Shaping a nanobody against a PIN domain nuclease

The target is a PIN domain nuclease from Bacteroidota, possibly one domain of a larger protein.

Target sequence: MEIICLDTSVLVEYYRSKDKSKSFWFALSMKYQFNIPAVVKYEILRGDKKKDKFWINIFEYISILPFDTECAEIASEIYQLLKGKNQLVGSDDIMIAATAKKNKLKIATVNSEHFYRIEGIKIISPKDLNL

Starting nanobody: EVQLVESGGGLVQAGGSLRLSCAASGRTFSLLGMGWFRQAPGKERTFVARIFLIDGTTYYADSVKGRFTISRDNAKNTVYLQMNSLKPEDTAIYYCAATRSGFGVESYKYWGQGTQVTVSS

Backbone model:
Amino acid sequence: MEIICLDTSVLVEYYRSKDKSKSFWFALSMKYQFNIPAVVKYEILRGDKKKDKFWINIFEYISILPFDTECAEIASEIYQLLKGKNQLVGSDDIMIAATAKKNKLKIATVNSEHFYRIEGIKIISPKDLNL
Amino acid sequence: EVQLVESGGGLVQAGGSLRLSCAASGRTFSLLGMGWFRQAPGKERTFVARIFLIDGTTYYADSVKGRFTISRDNAKNTVYLQMNSLKPEDTAIYYCAATRSGFGVESYKYWGQGTQVTVSS
Repeated sequence: MEIICLDTSVLVEYYRSKDKSKSFWFALSMKYQFNIPAVVKYEILRGDKKKDKFWINIFEYISILPFDTECAEIASEIYQLLKGKNQLVGSDDIMIAATAKKNKLKIATVNSEHFYRIEGIKIISPKDLNL
Repeated sequence: EVQLVESGGGLVQAGGSLRLSCAASGRTFSLLGMGWFRQAPGKERTFVARIFLIDGTTYYADSVKGRFTISRDNAKNTVYLQMNSLKPEDTAIYYCAATRSGFGVESYKYWGQGTQVTVSS
């Protein structure tokens, strides 16, 4: 079964969903296995003041992909290409994309507009699953 | 690694109830989910119910919704299937299964031996 990266937006959409069985992550779970980029963990934890057990469990049970020196090199290449096209996105999104690219994984996201300008990565959105 | 043992199967009259149990042992940390599947004689194994162990979220096959309930014991590595309003069509071998990484049938790497449920008319 194919392994993909989860973007922050996928996990947050699941967390906030009233009916989790209709969420994007739930639909993805029928087809894929998952890794979480370390930057996604950072983004979630910086907003998790109450230390919700849900997030503790997520990061215990799903493998975290480190942001290492090769990720930094790839992120710098992405930054330069986007800057040259006047198409910069947030630095967290660049680092998430670099992690996925280094590991040759697709990115699942509900915010495809954050990633589709980045060359050499593939995305999966709710539209790709007819959601 | 992970061993799953089902219990609670048996013979029951239509309209009756049974509660199946699945005890997990071994390296049970980091299990993402557990589920129940069933196989009628001469048929393919089909999904019945699953539970997401992180938050208790459940999902059911349409054929069992409203009649079956999957649950877990938070203090033990045990998952249950409460089966109410049983029909002869529910007759099958019921298998407990567990996964670490996804919920597609291919992701369930750990399977129990199965327990027989027979519903007489």

The site is mostly helical, including target Tyr14, Trp25, Phe26, Ser29, Met30 and several residues from Phe54 to Tyr61, with Gln33 and Phe34 on a strand. Numbering is sequential along each chain, not by an antibody scheme.

Every structure here, and every verdict of stronger, weaker or unchanged binding, comes from computation rather than measurement. Each variant is compared with the template, the best design so far. The first template is the starting nanobody, which has no reliable modelled pose.

Q: What does I54F/K109Q, in CDR2 and CDR3, do?

A: The pair is computed to be roughly neutral and is not kept. Neither design settles into a reliable pose, so there are no contacts to compare.

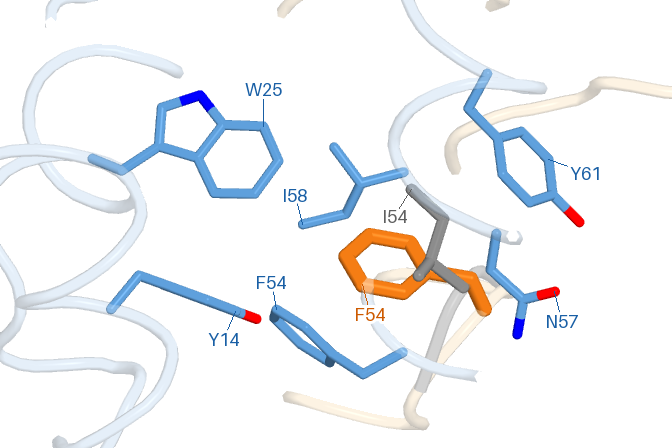
I54F near target Tyr14, Trp25, Phe54, Asn57, Ile58 and Tyr61, with the old side chain gray, the new one orange and the target blue. Throughout, dashed lines are the polar contacts of just the one model drawn; the discussion ignores those that don't recur across predictions.

Q: And I54Y alone?

A: It is computed to be unfavorable. Tyrosine is bulkier and more polar than isoleucine, but with the pose still uncertain, the cause is unclear.

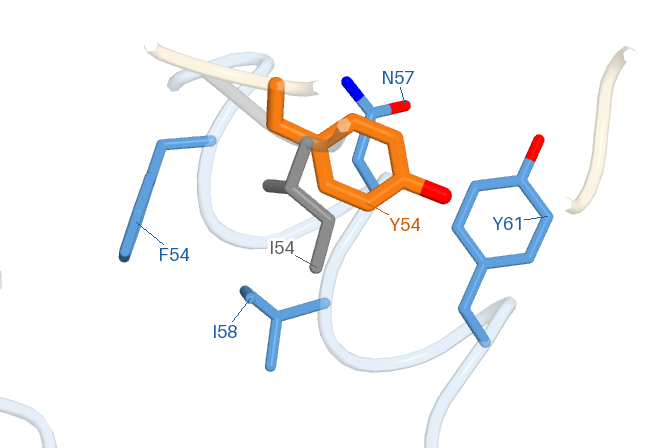
I54Y with target Phe54, Asn57, Ile58 and Tyr61.

Q: How does Y59E fare in CDR2?

A: Trading this aromatic ring for an acid is predicted to destabilize the complex. Again, no dependable contacts explain the result.

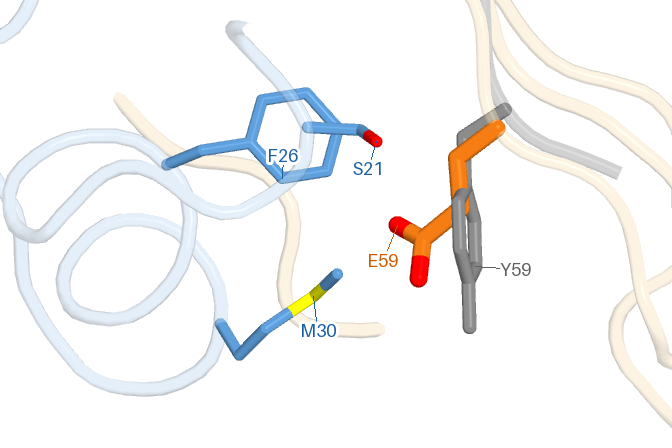
Y59E with target Ser21, Phe26 and Met30.

Q: What happens with L32F in CDR1?

A: It is predicted to stabilize the complex and becomes the template. A credible pose appears, with the new ring against target Trp25 and Ile62. Phenylalanine probably covers this hydrophobic patch better than leucine can.

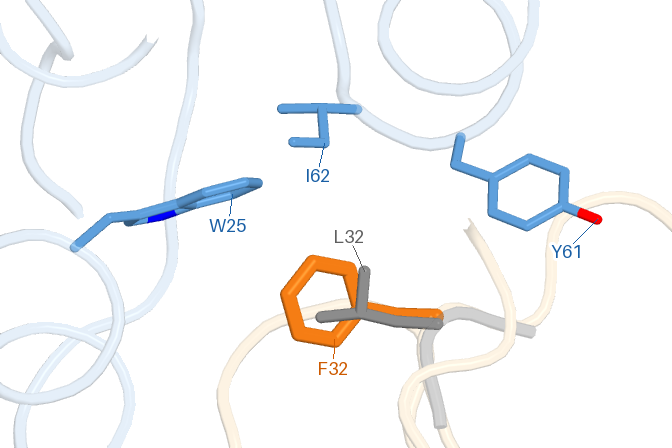
L32F with target Trp25, Tyr61 and Ile62.

Q: What about L53E in CDR2?

A: The computed effect is unfavorable. Binder Leu53 only grazes target Tyr61, yet glutamate leaves the pose uncertain. That slim contact explains little, though a charge may be poorly accommodated here.

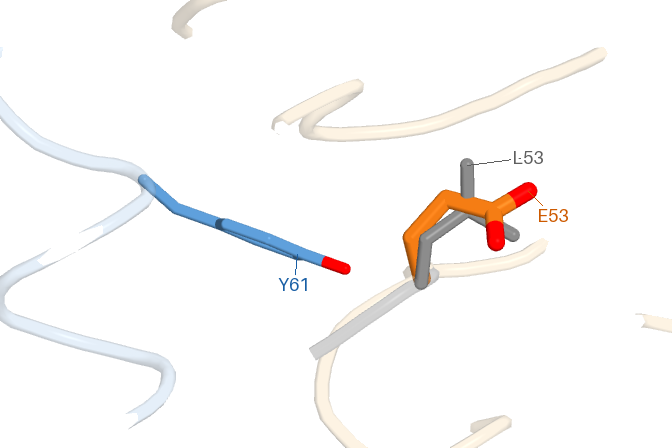
L53E with target Tyr61.

Q: Next door, what does F52L do?

A: It is predicted to destabilize the complex severely. Binder Phe52 rests against target Tyr14 and Trp25, and with leucine no reliable pose remains. These aromatic partners seem to need a broad, flat ring.

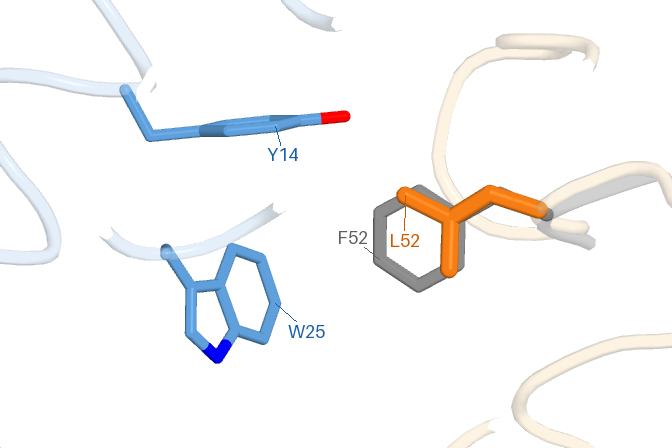
F52L with target Tyr14 and Trp25.

Q: How does F32H/I54E, spanning CDR1 and CDR2, turn out?

A: It is computed to be strongly unfavorable. In the template, binder Phe32 meets target Trp25 and Ile62, while binder Ile54 nestles among target Phe54, Asn57, Ile58 and Tyr61, its backbone hydrogen-bonded to Asn57. The variant has no convincing pose. Both substitutions bring polarity to largely hydrophobic surfaces, and either could be responsible.

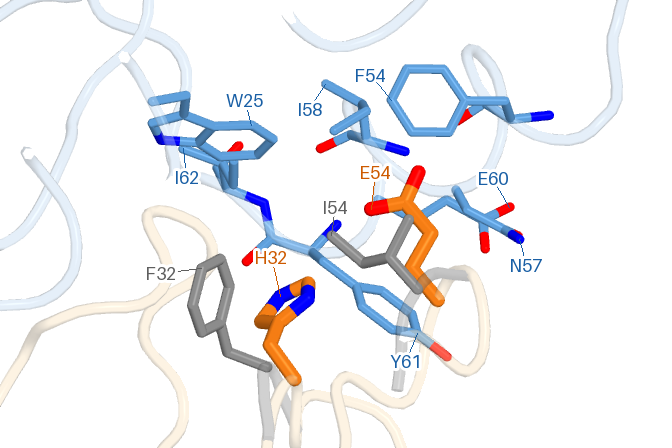
F32H/I54E laid onto the template's pose, with target Trp25, Phe54, Asn57, Ile58, Glu60, Tyr61 and Ile62.

Q: What does I54V change?

A: It is predicted to leave stability about the same, and the template keeps isoleucine. Valine retains the same packing partners and the backbone hydrogen bond to target Asn57, so isoleucine's extra carbon appears dispensable.

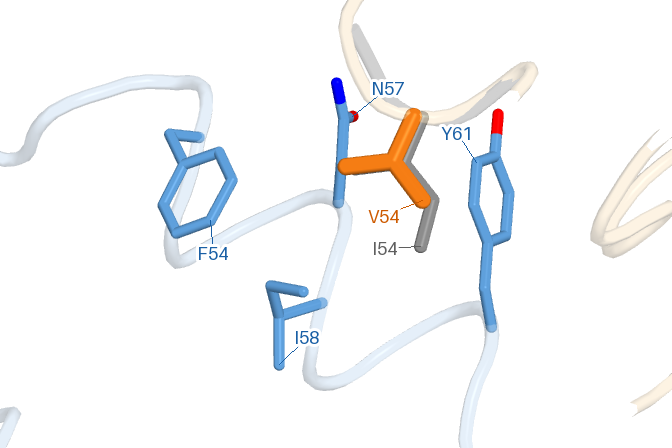
I54V with target Phe54, Asn57, Ile58 and Tyr61.

Q: What comes of S30R/R50M, in CDR1 and CDR2?

A: The pair is predicted to stabilize the complex greatly and becomes the template. Binder Arg30 keeps serine's packing against target Tyr61 but loses its hydrogen bond to the target Glu60 backbone. Binder Met50 lies against target Phe26, as arginine did. Elsewhere, binder Tyr59 gains contact with target Met30, and binder Ser101 loses a hydrogen bond to the target Phe34 backbone.

Uncharged methionine may suit the nonpolar Phe26 better, and arginine may complement the nearby acidic Glu60, but neither substitution is tested alone.

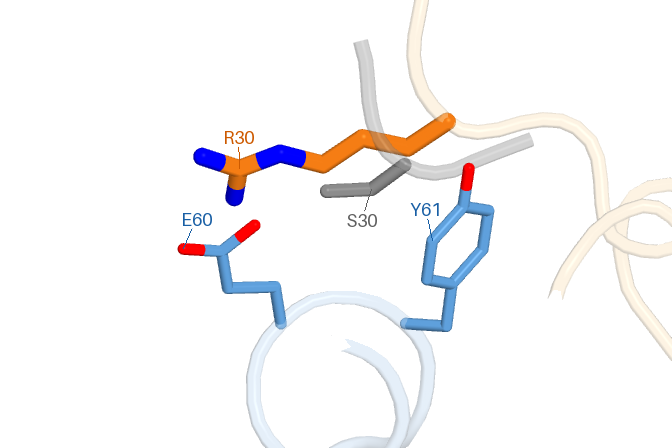
S30R with target Glu60 and Tyr61.

Q: How does D55I/Y59L fare in CDR2?

A: It is computed to be highly unfavorable, and the pose becomes unreliable. In the template, binder Asp55 hydrogen-bonds to target Tyr14 and touches target Phe54, while binder Tyr59 lies on target Phe26 and Met30. Isoleucine's side chain cannot hydrogen-bond and leucine offers less surface than tyrosine, so both may contribute.

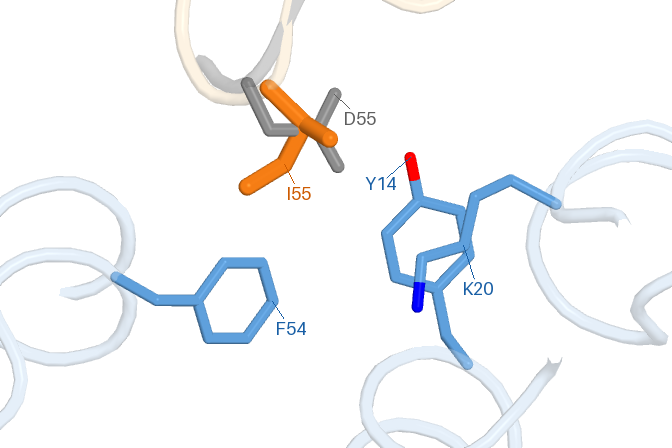
D55I with target Tyr14, Lys20 and Phe54.

Q: What is the effect of S101I in CDR3?

A: It is predicted to destabilize the complex. Isoleucine touches target Gln33 as serine did, and binder Arg30 even gains a backbone hydrogen bond to target Tyr61. The contacts don't explain the decline, though a branched hydrophobic group may be ill suited to a polar neighbor.

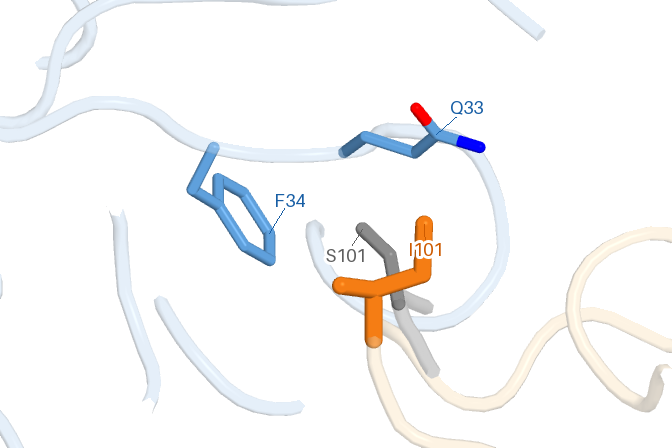
S101I with target Gln33 and Phe34.

Q: And G102P, one position along?

A: Proline is computed to be very unfavorable. Binder Gly102 only brushes target Ser29 and Tyr32, yet the variant lacks a dependable pose. The loop may need a backbone shape that proline's ring forbids.

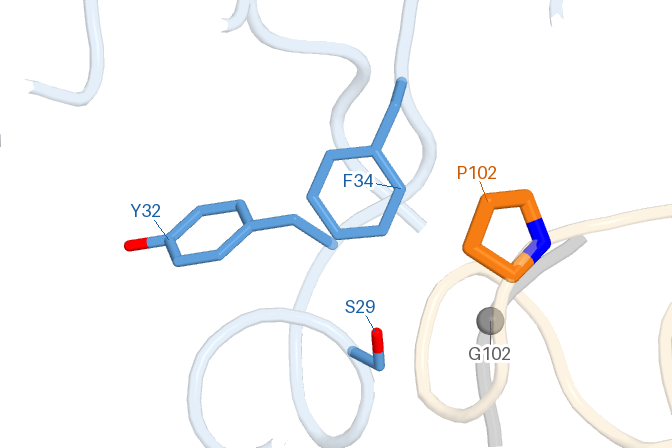
G102P laid onto the template's pose, with target Ser29, Tyr32 and Phe34.

Q: What does the reversion F32L do in this template?

A: It is predicted to destabilize the complex. Phenylalanine's packing on target Trp25 and Ile62 disappears, and leucine makes no consistent contact with the target. This supports the idea that the position needs the larger ring's reach.

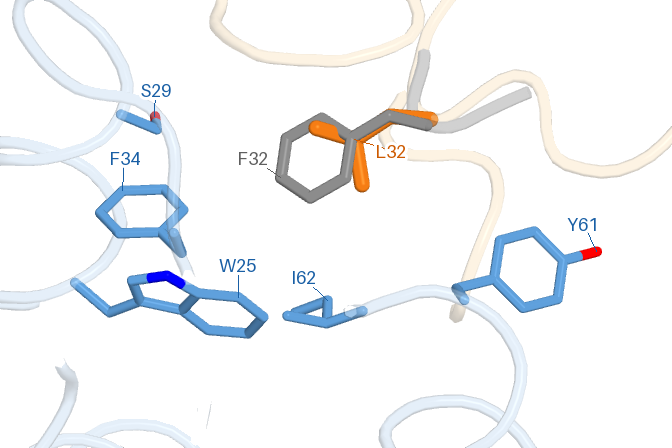
F32L with target Trp25, Ser29, Phe34, Tyr61 and Ile62.

Q: What about T57R/S107G, in CDR2 and CDR3?

A: Together they are computed to be strongly unfavorable, leaving no trustworthy pose. Binder Thr57 hydrogen-bonds to target Tyr14 and leans on target Lys20, while binder Ser107 scarcely reaches target Met1. Arginine could crowd or repel the lysine, and glycine could loosen CDR3, but their effects can't be separated.

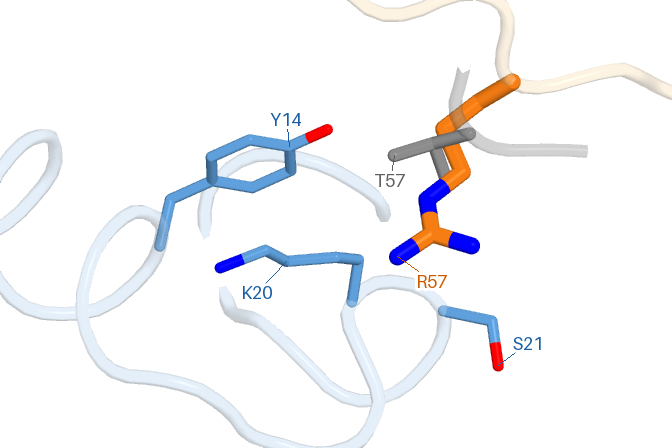
T57R with target Tyr14, Lys20 and Ser21.

Q: How does T57S compare with the template?

A: Its computed effect is unfavorable. Serine keeps a hydroxyl but loses the hydrogen bond, only skimming target Tyr14 and Lys20, although binder Tyr59 picks up target Ser21. Threonine's methyl group probably adds packing and holds the hydroxyl in position.

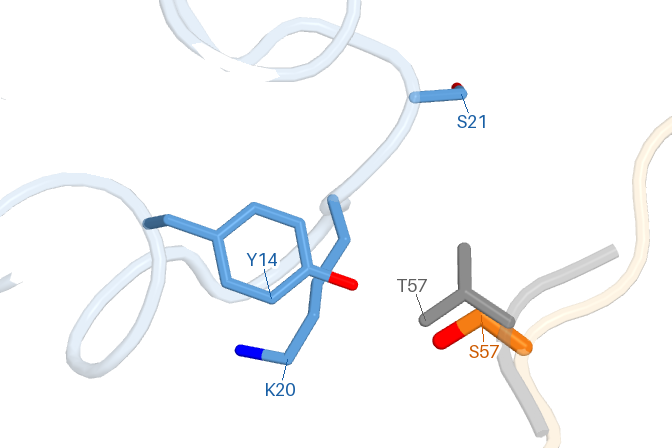
T57S with target Tyr14, Lys20 and Ser21.

Q: What does S101N do in CDR3?

A: It is predicted to stabilize the complex and becomes the template. Where serine simply touches target Gln33, asparagine also hydrogen-bonds to it through the binder backbone, and its side chain bonds to the target Phe34 backbone. The amide seems to offer both the reach that serine lacks and the polarity that isoleucine lacks.

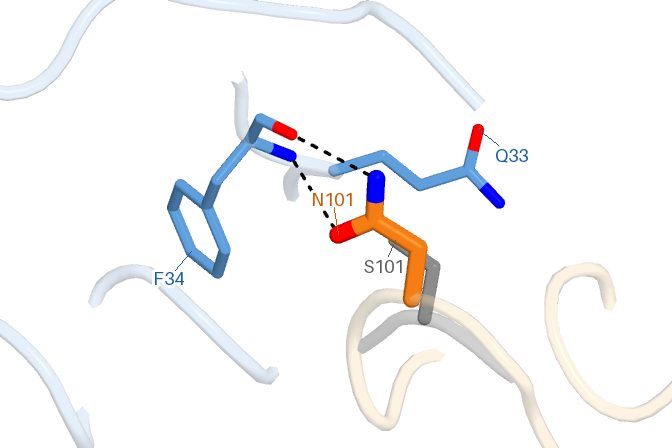
S101N with target Gln33 and Phe34.

Q: What happens with F103W in CDR3?

A: It is computed to be unfavorable. Tryptophan preserves phenylalanine's packing on target Ser29 and Met30 and the backbone hydrogen bond with Ser29, and it also reaches target Phe26. However, binder Phe32 loses contact with target Phe34, suggesting that the bigger ring shifts the fit elsewhere.

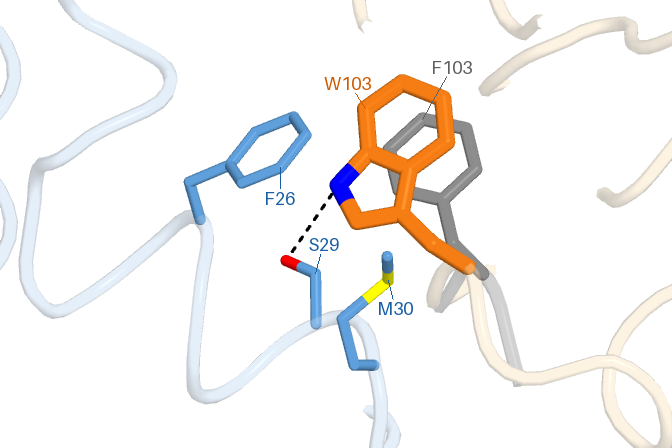
F103W with target Phe26, Ser29 and Met30.

The best design overall carries S30R/L32F/R50M/S101N. It is predicted to form a far more stable complex than the starting nanobody, with a confidently modelled interface.

Final nanobody: EVQLVESGGGLVQAGGSLRLSCAASGRTFRLFGMGWFRQAPGKERTFVAMIFLIDGTTYYADSVKGRFTISRDNAKNTVYLQMNSLKPEDTAIYYCAATRNGFGVESYKYWGQGTQVTVSS

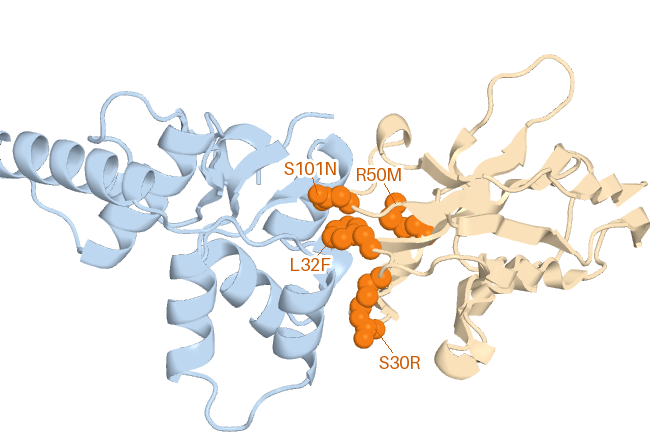
The whole final complex, with the target pale blue, the binder pale orange and side chains that differ from the start as orange spheres.

So what does this target want? The predictions favor a hydrophobic center, with binder Phe32 and Phe52 on target Trp25, binder Met50 and Tyr59 on target Phe26, and binder Phe103 on target Ser29 and Met30. At binder position 54, isoleucine or valine suits the patch around target Phe54, Ile58 and Tyr61.

Around that center, they favor well-placed polar groups. Binder Asp55 and Thr57 hydrogen-bond to target Tyr14, and binder Asn101 engages target Gln33 and Phe34. In the final model, binder Arg30 forms a salt bridge with target Glu60, binder Ser107 bonds to target Gln33, and the backbones of binder Phe103 and Gly104 pair with that of target Ser29. The evidence for binder positions 30, 50, 55 and 107 comes only from paired substitutions and modelled contacts.

On the binder, the predictions argue against shrinking the rings at 32 and 52, glutamate at 53 or 59, tyrosine at 54, serine at 57, isoleucine at 101, proline at 102 and tryptophan at 103.